The target, a STAS domain-containing protein from Gammaproteobacteria, had the sequence: MQNIEILSPSKANYIIKGDLTFSTIDKTTMKVLNFQQSASIINIDLKQLGKIDSAGLALLIEWIKFARSYQTELRFENIPAQLSALAKLSDISEIELFTLKN

The starting design, an 80-residue minibinder, had the sequence: SKEVARKIKNAMNKAEEFILRELDNLGEDELIEKAKEFLLEEVKEFEGELDEDDKYFVEGFGFFLIEALVRIYKKLKRMQ

In silico complex, binder last:
Amino acid sequence: MQNIEILSPSKANYIIKGDLTFSTIDKTTMKVLNFQQSASIINIDLKQLGKIDSAGLALLIEWIKFARSYQTELRFENIPAQLSALAKLSDISEIELFTLKN
Amino acid sequence: SKEVARKIKNAMNKAEEFILRELDNLGEDELIEKAKEFLLEEVKEFEGELDEDDKYFVEGFGFFLIEALVRIYKKLKRMQ
């Protein structure tokens, strides 16, 4: 298990490292993105993402919903095949406009 | 606290077990609603220990995880 690490190297840009799973997610994980930046787009780089499961997908969707309430679009970069496959199984890819496509 | 976080995670695991037990017995919408009710009942046993962030974690993340799990399991079942 690799704990999740979320870094912000610049305004409105985040890097996710490590595992995004049921075991690594807690109440603080839901609050890591700063929506008060006035940015209309927040970019999240998944190049260094490790394992992801259904809980990880649920968190990403919560982030998208949260961002929408602030009129902010989340964009995911370097989406791993594992995440894309999971999204297709969950009905998320059928309604999703947040660019989980490869 | 770590103790409360562990109790919440255990309650969510039990809700998943409930989903799997009832997967063939209930339709998607009813299963989602009953699994959410199940989660709240499990949390009720220690709700006095929850702060506001814990409550949001249960009702935000936890409810959404239940929705995702039910949809995933129903979809996998149909693929068989």

The largely helical site comprised target residues Phe22 to Lys31, Ser54 to Phe66, and a patch around Leu89. The binder met it mainly through its first and third helices. Nothing was measured in a laboratory: every structure was predicted, and every effect was judged from the computed interface.

## Step 1: Lys9 to Thr

Lys9, in the binder's first helix, lay against target Phe22 and hydrogen-bonded to the backbone of Phe22 and Ile25. Substitution with Thr was predicted to destabilize the complex greatly and was discarded. No reliable pose emerged, but Thr was probably too short to reach that backbone.

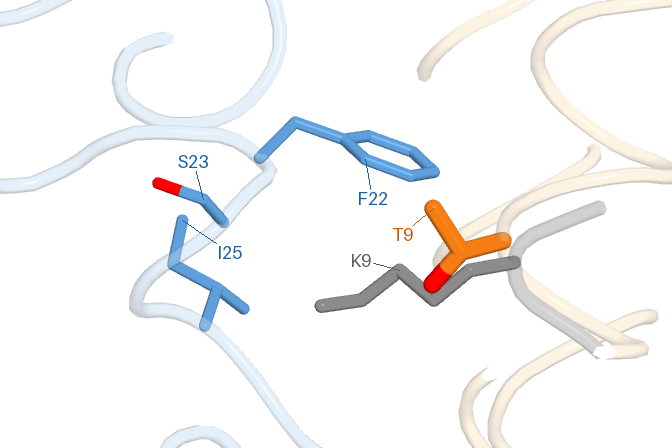
Lys9 to Thr, with the old side chain in gray, the new one in orange, and target Phe22, Ser23 and Ile25 in blue. In every panel, a dashed line is a polar contact in that particular model; a bond that most other predictions lack is treated as absent in the text.

## Step 2: Tyr56 to Glu

Tyr56, in the binder's third helix, rested on target Met30 and Phe66. Carrying Glu instead, the binder improved in predicted binding and became the best design so far. Glu56 formed a salt bridge with target Lys31, which apparently outweighed the lost aromatic packing.

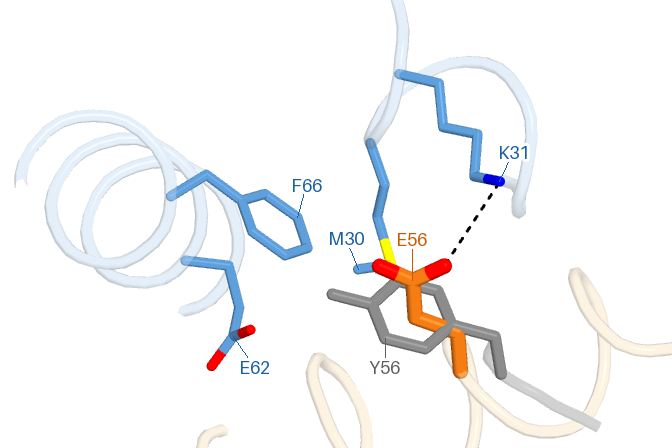
Tyr56 to Glu, with target Met30, Lys31, Glu62 and Phe66.

## Step 3: Phe57 to Leu

Binder Phe57 nestled against target Ile25, Asp26, Lys27 and Met30. In modelled binding, the Leu variant was severely impaired, so Phe stayed. The variant could not be placed with confidence; a smaller, branched side chain presumably could not cover the surface spanned by the ring.

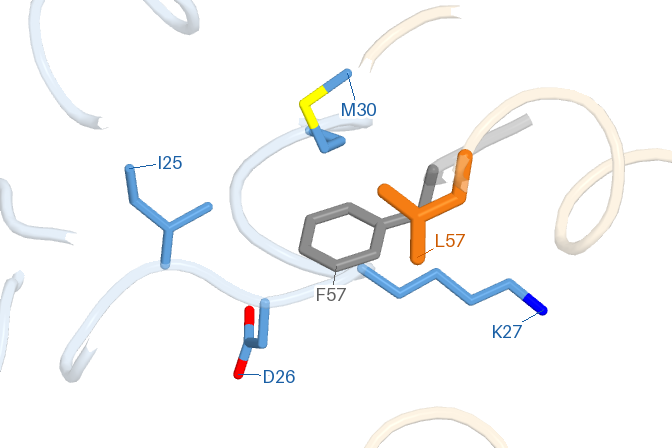
Phe57 to Leu, with target Ile25, Asp26, Lys27 and Met30.

## Step 4: Lys9 to Thr, with Glu56

In the Glu56 design, binder Lys9 touched target Phe22 and hydrogen-bonded to the backbone of Phe22, Ser23 and Ile25. Thr again gave what was expected to be a far poorer binder and was rejected. The pose was uncertain, suggesting that the new salt bridge could not compensate for losing Lys9.

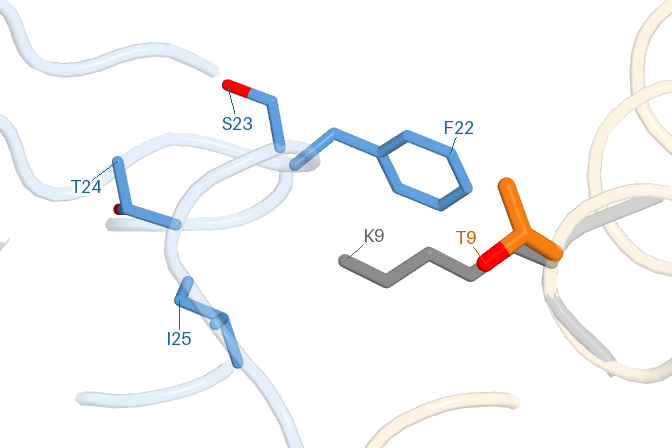
Lys9 to Thr, laid onto the earlier design's pose, with target Phe22 through Ile25.

## Step 5: Lys9 to Val

Val was next placed at binder position 9, where Lys bonded to the same stretch of target backbone. The substitution made predicted binding much worse and was dropped. No dependable pose resulted, plausibly because the Val side chain is short and cannot donate hydrogen bonds.

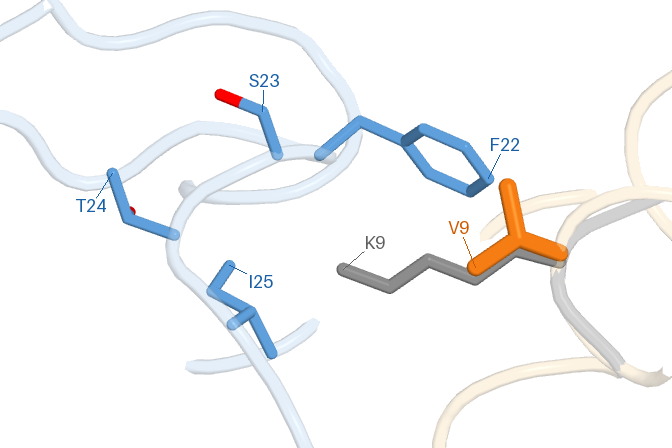
Lys9 to Val, superposed on the earlier design's pose, with target Phe22 through Ile25.

## Step 6: Ala5 to Met

Ala5, one turn from Lys9 in the binder, had no consistent contact with the target. In the Met variant, the binder's computed hold was stronger, and the substitution was carried forward. Met5 reached target Asp26 and Lys27, probably because its long, flexible side chain could lie along their nonpolar portions.

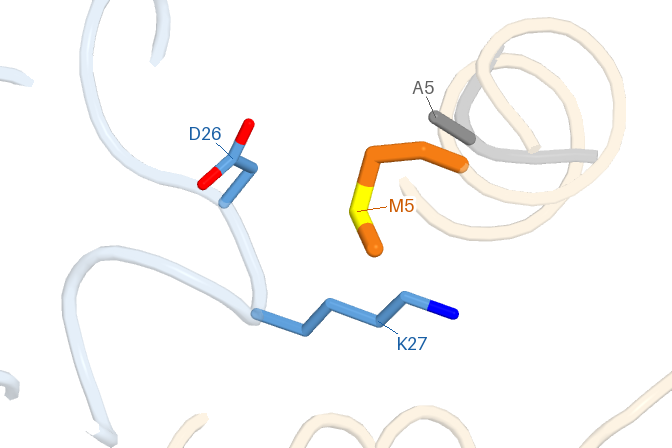
Ala5 to Met, with target Asp26 and Lys27.

## Step 7: Phe64 to Thr

Phe64, midway along the binder's third helix, contacted target Ala58 and Ile61. Substitution with Thr was predicted to stabilize the complex greatly, and it joined Glu56 and Met5 in the best design so far.

Thr64 kept those contacts, touched target Glu62, and hydrogen-bonded to Glu62 and Lys65. Binder Glu56 also gained packing against target Phe66. Thr likely suited this boundary between nonpolar and charged residues because it offers both a methyl and a hydroxyl group in little space.

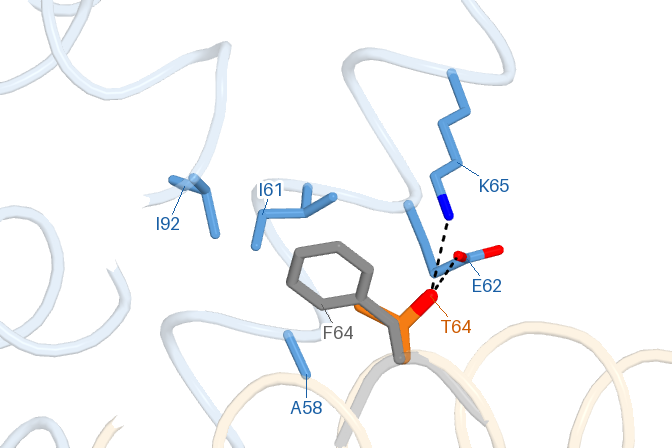
Phe64 to Thr, with target Ala58, Ile61, Glu62 and Lys65.

## Step 8: Met12 to Trp

Binder Met12 leaned on target Phe22. With Trp there, the binder was impaired in predicted binding relative to the best design so far, and Met was retained. Trp12 still touched Phe22, and binder Asp53 gained contact with target Lys27. The contacts did not explain the loss, although the indole may have been too bulky.

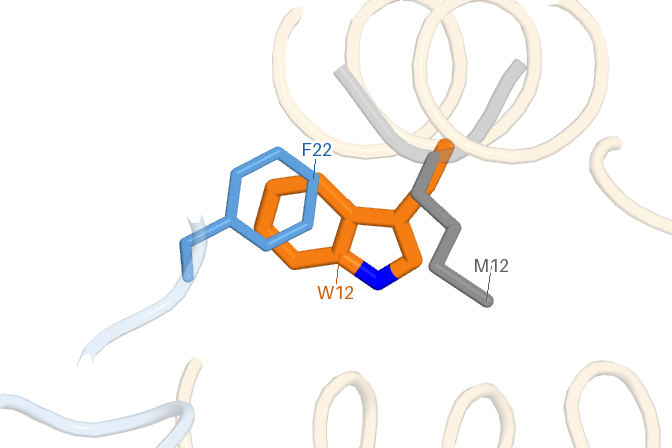
Met12 to Trp, with target Phe22.

## Step 9: Met12 to Ile

Binder Met12, beside target Phe22, was then changed to Ile. In terms of computed binding, the variant was essentially unchanged, and it was not adopted. Ile preserved the Phe22 contact, suggesting that a medium-sized nonpolar side chain sufficed.

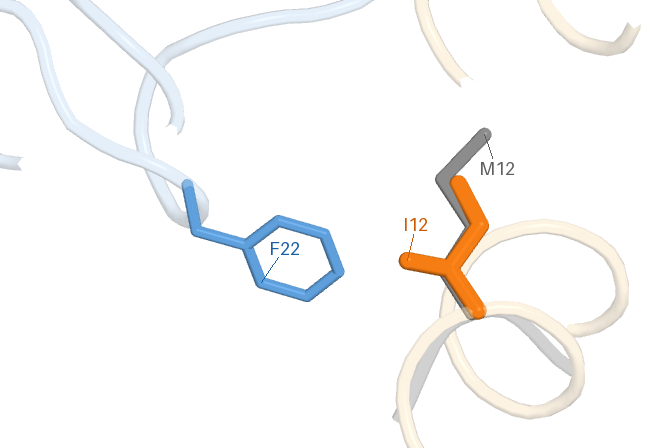
Met12 to Ile, with target Phe22.

## Step 10: Asp53 to Glu

Asp53, early in the binder's third helix, only grazed target Lys27 and Lys31. The Glu variant was predicted to be on par with the best design so far, so Asp remained. Glu53 merely brushed Lys27, and neither acid seemed close enough to contribute much.

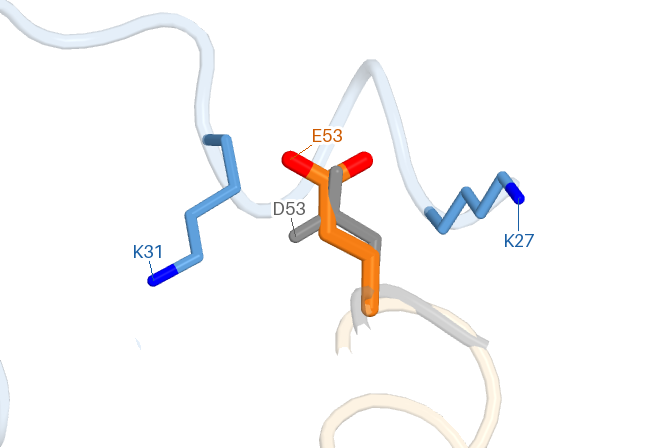
Asp53 to Glu, with target Lys27 and Lys31.

## Step 11: Lys9 to Ile

Binder Lys9 still lay on target Phe22 and bonded to the backbone of Phe22, Ser23 and Ile25. Changing it to Ile worsened modelled binding, and Lys was kept. Ile9 retained the packing but none of the hydrogen bonds, implying that nonpolar contact alone was insufficient.

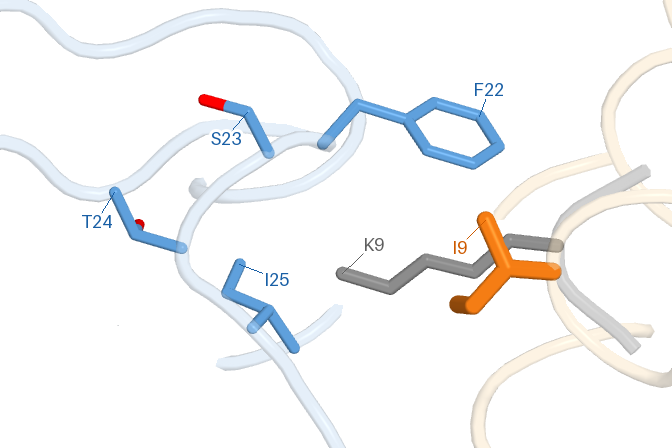
Lys9 to Ile, with target Phe22 through Ile25.

## Step 12: Met5 to Asp

Binder Met5 lay along target Asp26 and Lys27. In the Asp variant, the predicted hold on the target was about the same, and Met stayed. Asp5 sat near the like-charged Asp26, while binder Lys9 lost its bond to target Ser23 and binder Glu56 its contact with target Phe66. The contacts did not explain why these changes were tolerated.

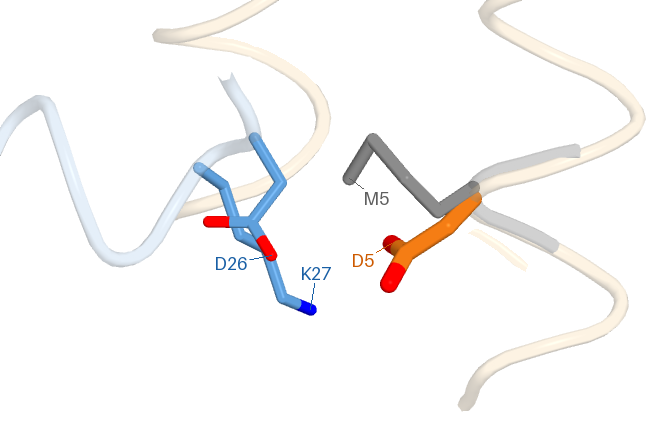
Met5 to Asp, with target Asp26 and Lys27.

## Step 13: Ile72 to Tyr

Ile72, late in the binder's third helix, touched target Leu89 and Ser90. Substitution with Tyr left the computed stability of the complex about unchanged and was not kept. Tyr72 met target Leu86 and Leu89, while binder Leu65 lost contact with target Ala58, so gains and losses may have cancelled.

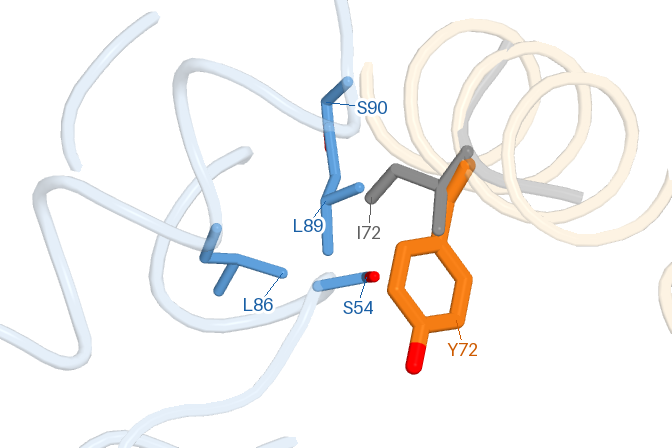
Ile72 to Tyr, with target Ser54, Leu86, Leu89 and Ser90.

## Step 14: Phe18 to Tyr

Phe18, in the binder's first helix, made no lasting contact with the target. Carrying Tyr, the binder was expected to bind much like the best design so far, which stood. Tyr18 also stayed clear of the target, presumably leaving its hydroxyl without a partner there.

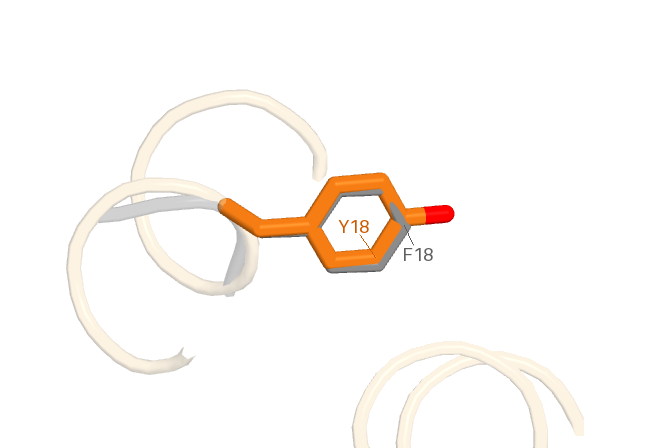
Phe18 to Tyr, with no target residue near enough to be drawn.

## Step 15: Gly60 to Arg

Gly60, in the binder's third helix, had only glancing contact with target Glu62. The Arg variant was little changed in predicted binding and was set aside. Arg60 formed a salt bridge with Glu62 and rested on target Phe66, gains perhaps offset by the cost of ordering and desolvating a long, charged side chain.

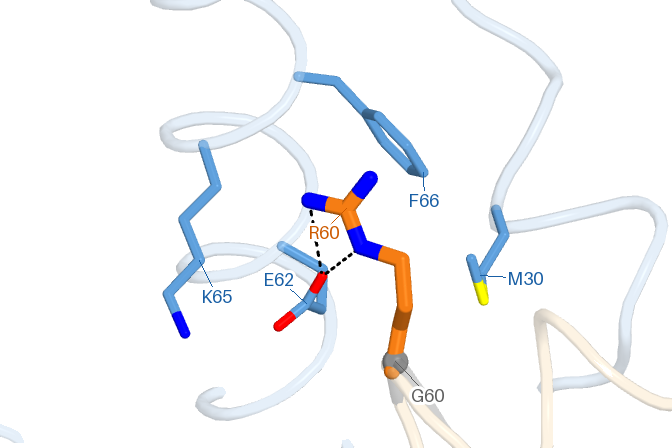
Gly60 to Arg, with target Met30, Glu62, Lys65 and Phe66.

## Step 16: Lys9 to Val, with Met5 and Thr64

Binder Lys9, still bonded to the backbone of target Phe22, Ser23 and Ile25, was again changed to Val. The variant was predicted to be a poorer binder than the best design so far and was rejected. Val9 kept only the packing against Phe22. The penalty was milder than in step 5, possibly because Met5 and Thr64 supported the pose, though their roles in this were not separated.

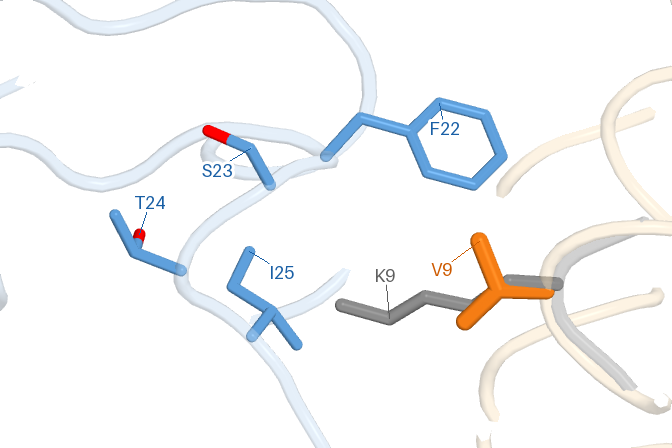
Lys9 to Val, with target Phe22 through Ile25.

## Step 17: Lys75 to Thr

Binder Lys75 hydrogen-bonded to the backbone of target Lys88 and touched Leu89. Thr made no appreciable difference to computed binding, so Lys remained. Thr75 stayed against Leu89 and bonded to that residue's backbone instead, apparently an even exchange.

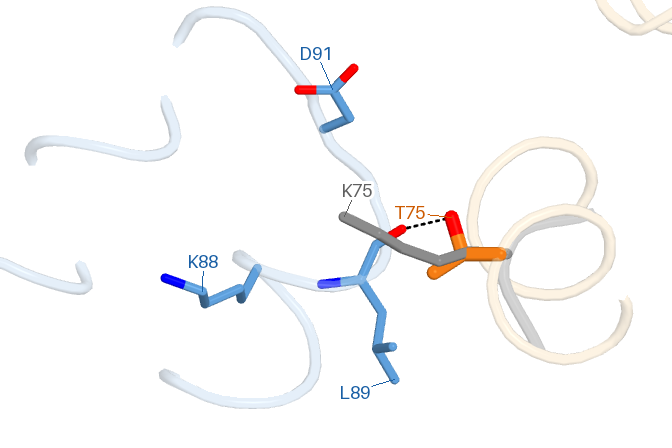
Lys75 to Thr, with target Lys88, Leu89 and Asp91.

## Step 18: Arg71 to Met

Binder Arg71 rested against target Ser90. In the Met variant, the modelled hold on the target was much the same, and Arg was retained. Met71 touched target Ser90 and Ile92, suggesting that a positive charge was dispensable here.

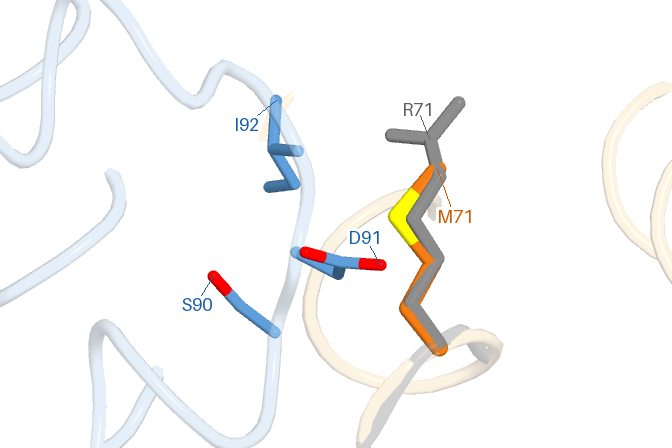
Arg71 to Met, with target Ser90, Asp91 and Ile92.

## The final design

The best design overall combined Ala5 to Met, Tyr56 to Glu and Phe64 to Thr. Its interface was modelled with confidence, and it was predicted to bind far better than the starting design.

Its sequence was: SKEVMRKIKNAMNKAEEFILRELDNLGEDELIEKAKEFLLEEVKEFEGELDEDDKEFVEGFGFTLIEALVRIYKKLKRMQ

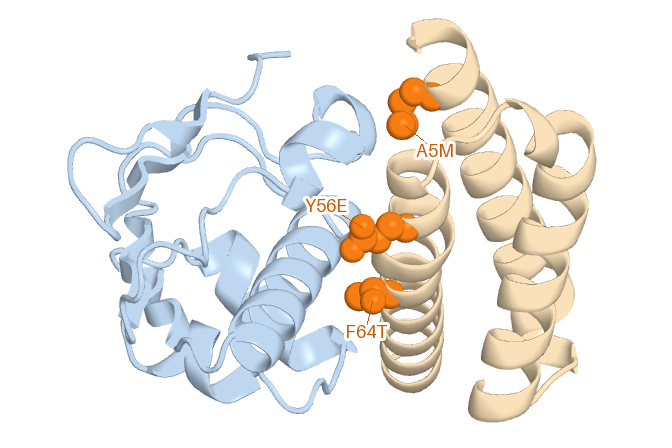
The final complex, with the target in pale blue, the binder in pale orange, and side chains that differ from the start as orange spheres.

## What the predictions favored

Binder positions 9, 57 and 64 mattered most among those tested. The predictions favored Lys at 9 to reach the target backbone around Phe22, an aromatic ring at 57 against target Ile25 and Met30, and a small, hydrogen-bonding Thr at 64 beside target Glu62 and Lys65. They also favored Glu at 56 opposite target Lys31 and a medium-sized nonpolar residue at 12. At position 5, Met was preferred to Ala, although Asp did about as well as Met.

Binder Phe61 and Leu65 supplied central nonpolar packing, and Asp51 and Asp54 paired with target Lys27, but none of these was varied. Binder positions 18, 53, 60, 71, 72 and 75 each tolerated the one substitution tried, so added contacts did not always improve predicted binding. The predictions argued against Thr, Val or Ile at 9, Leu at 57, and bulky aromatics at 12, 56 and 64.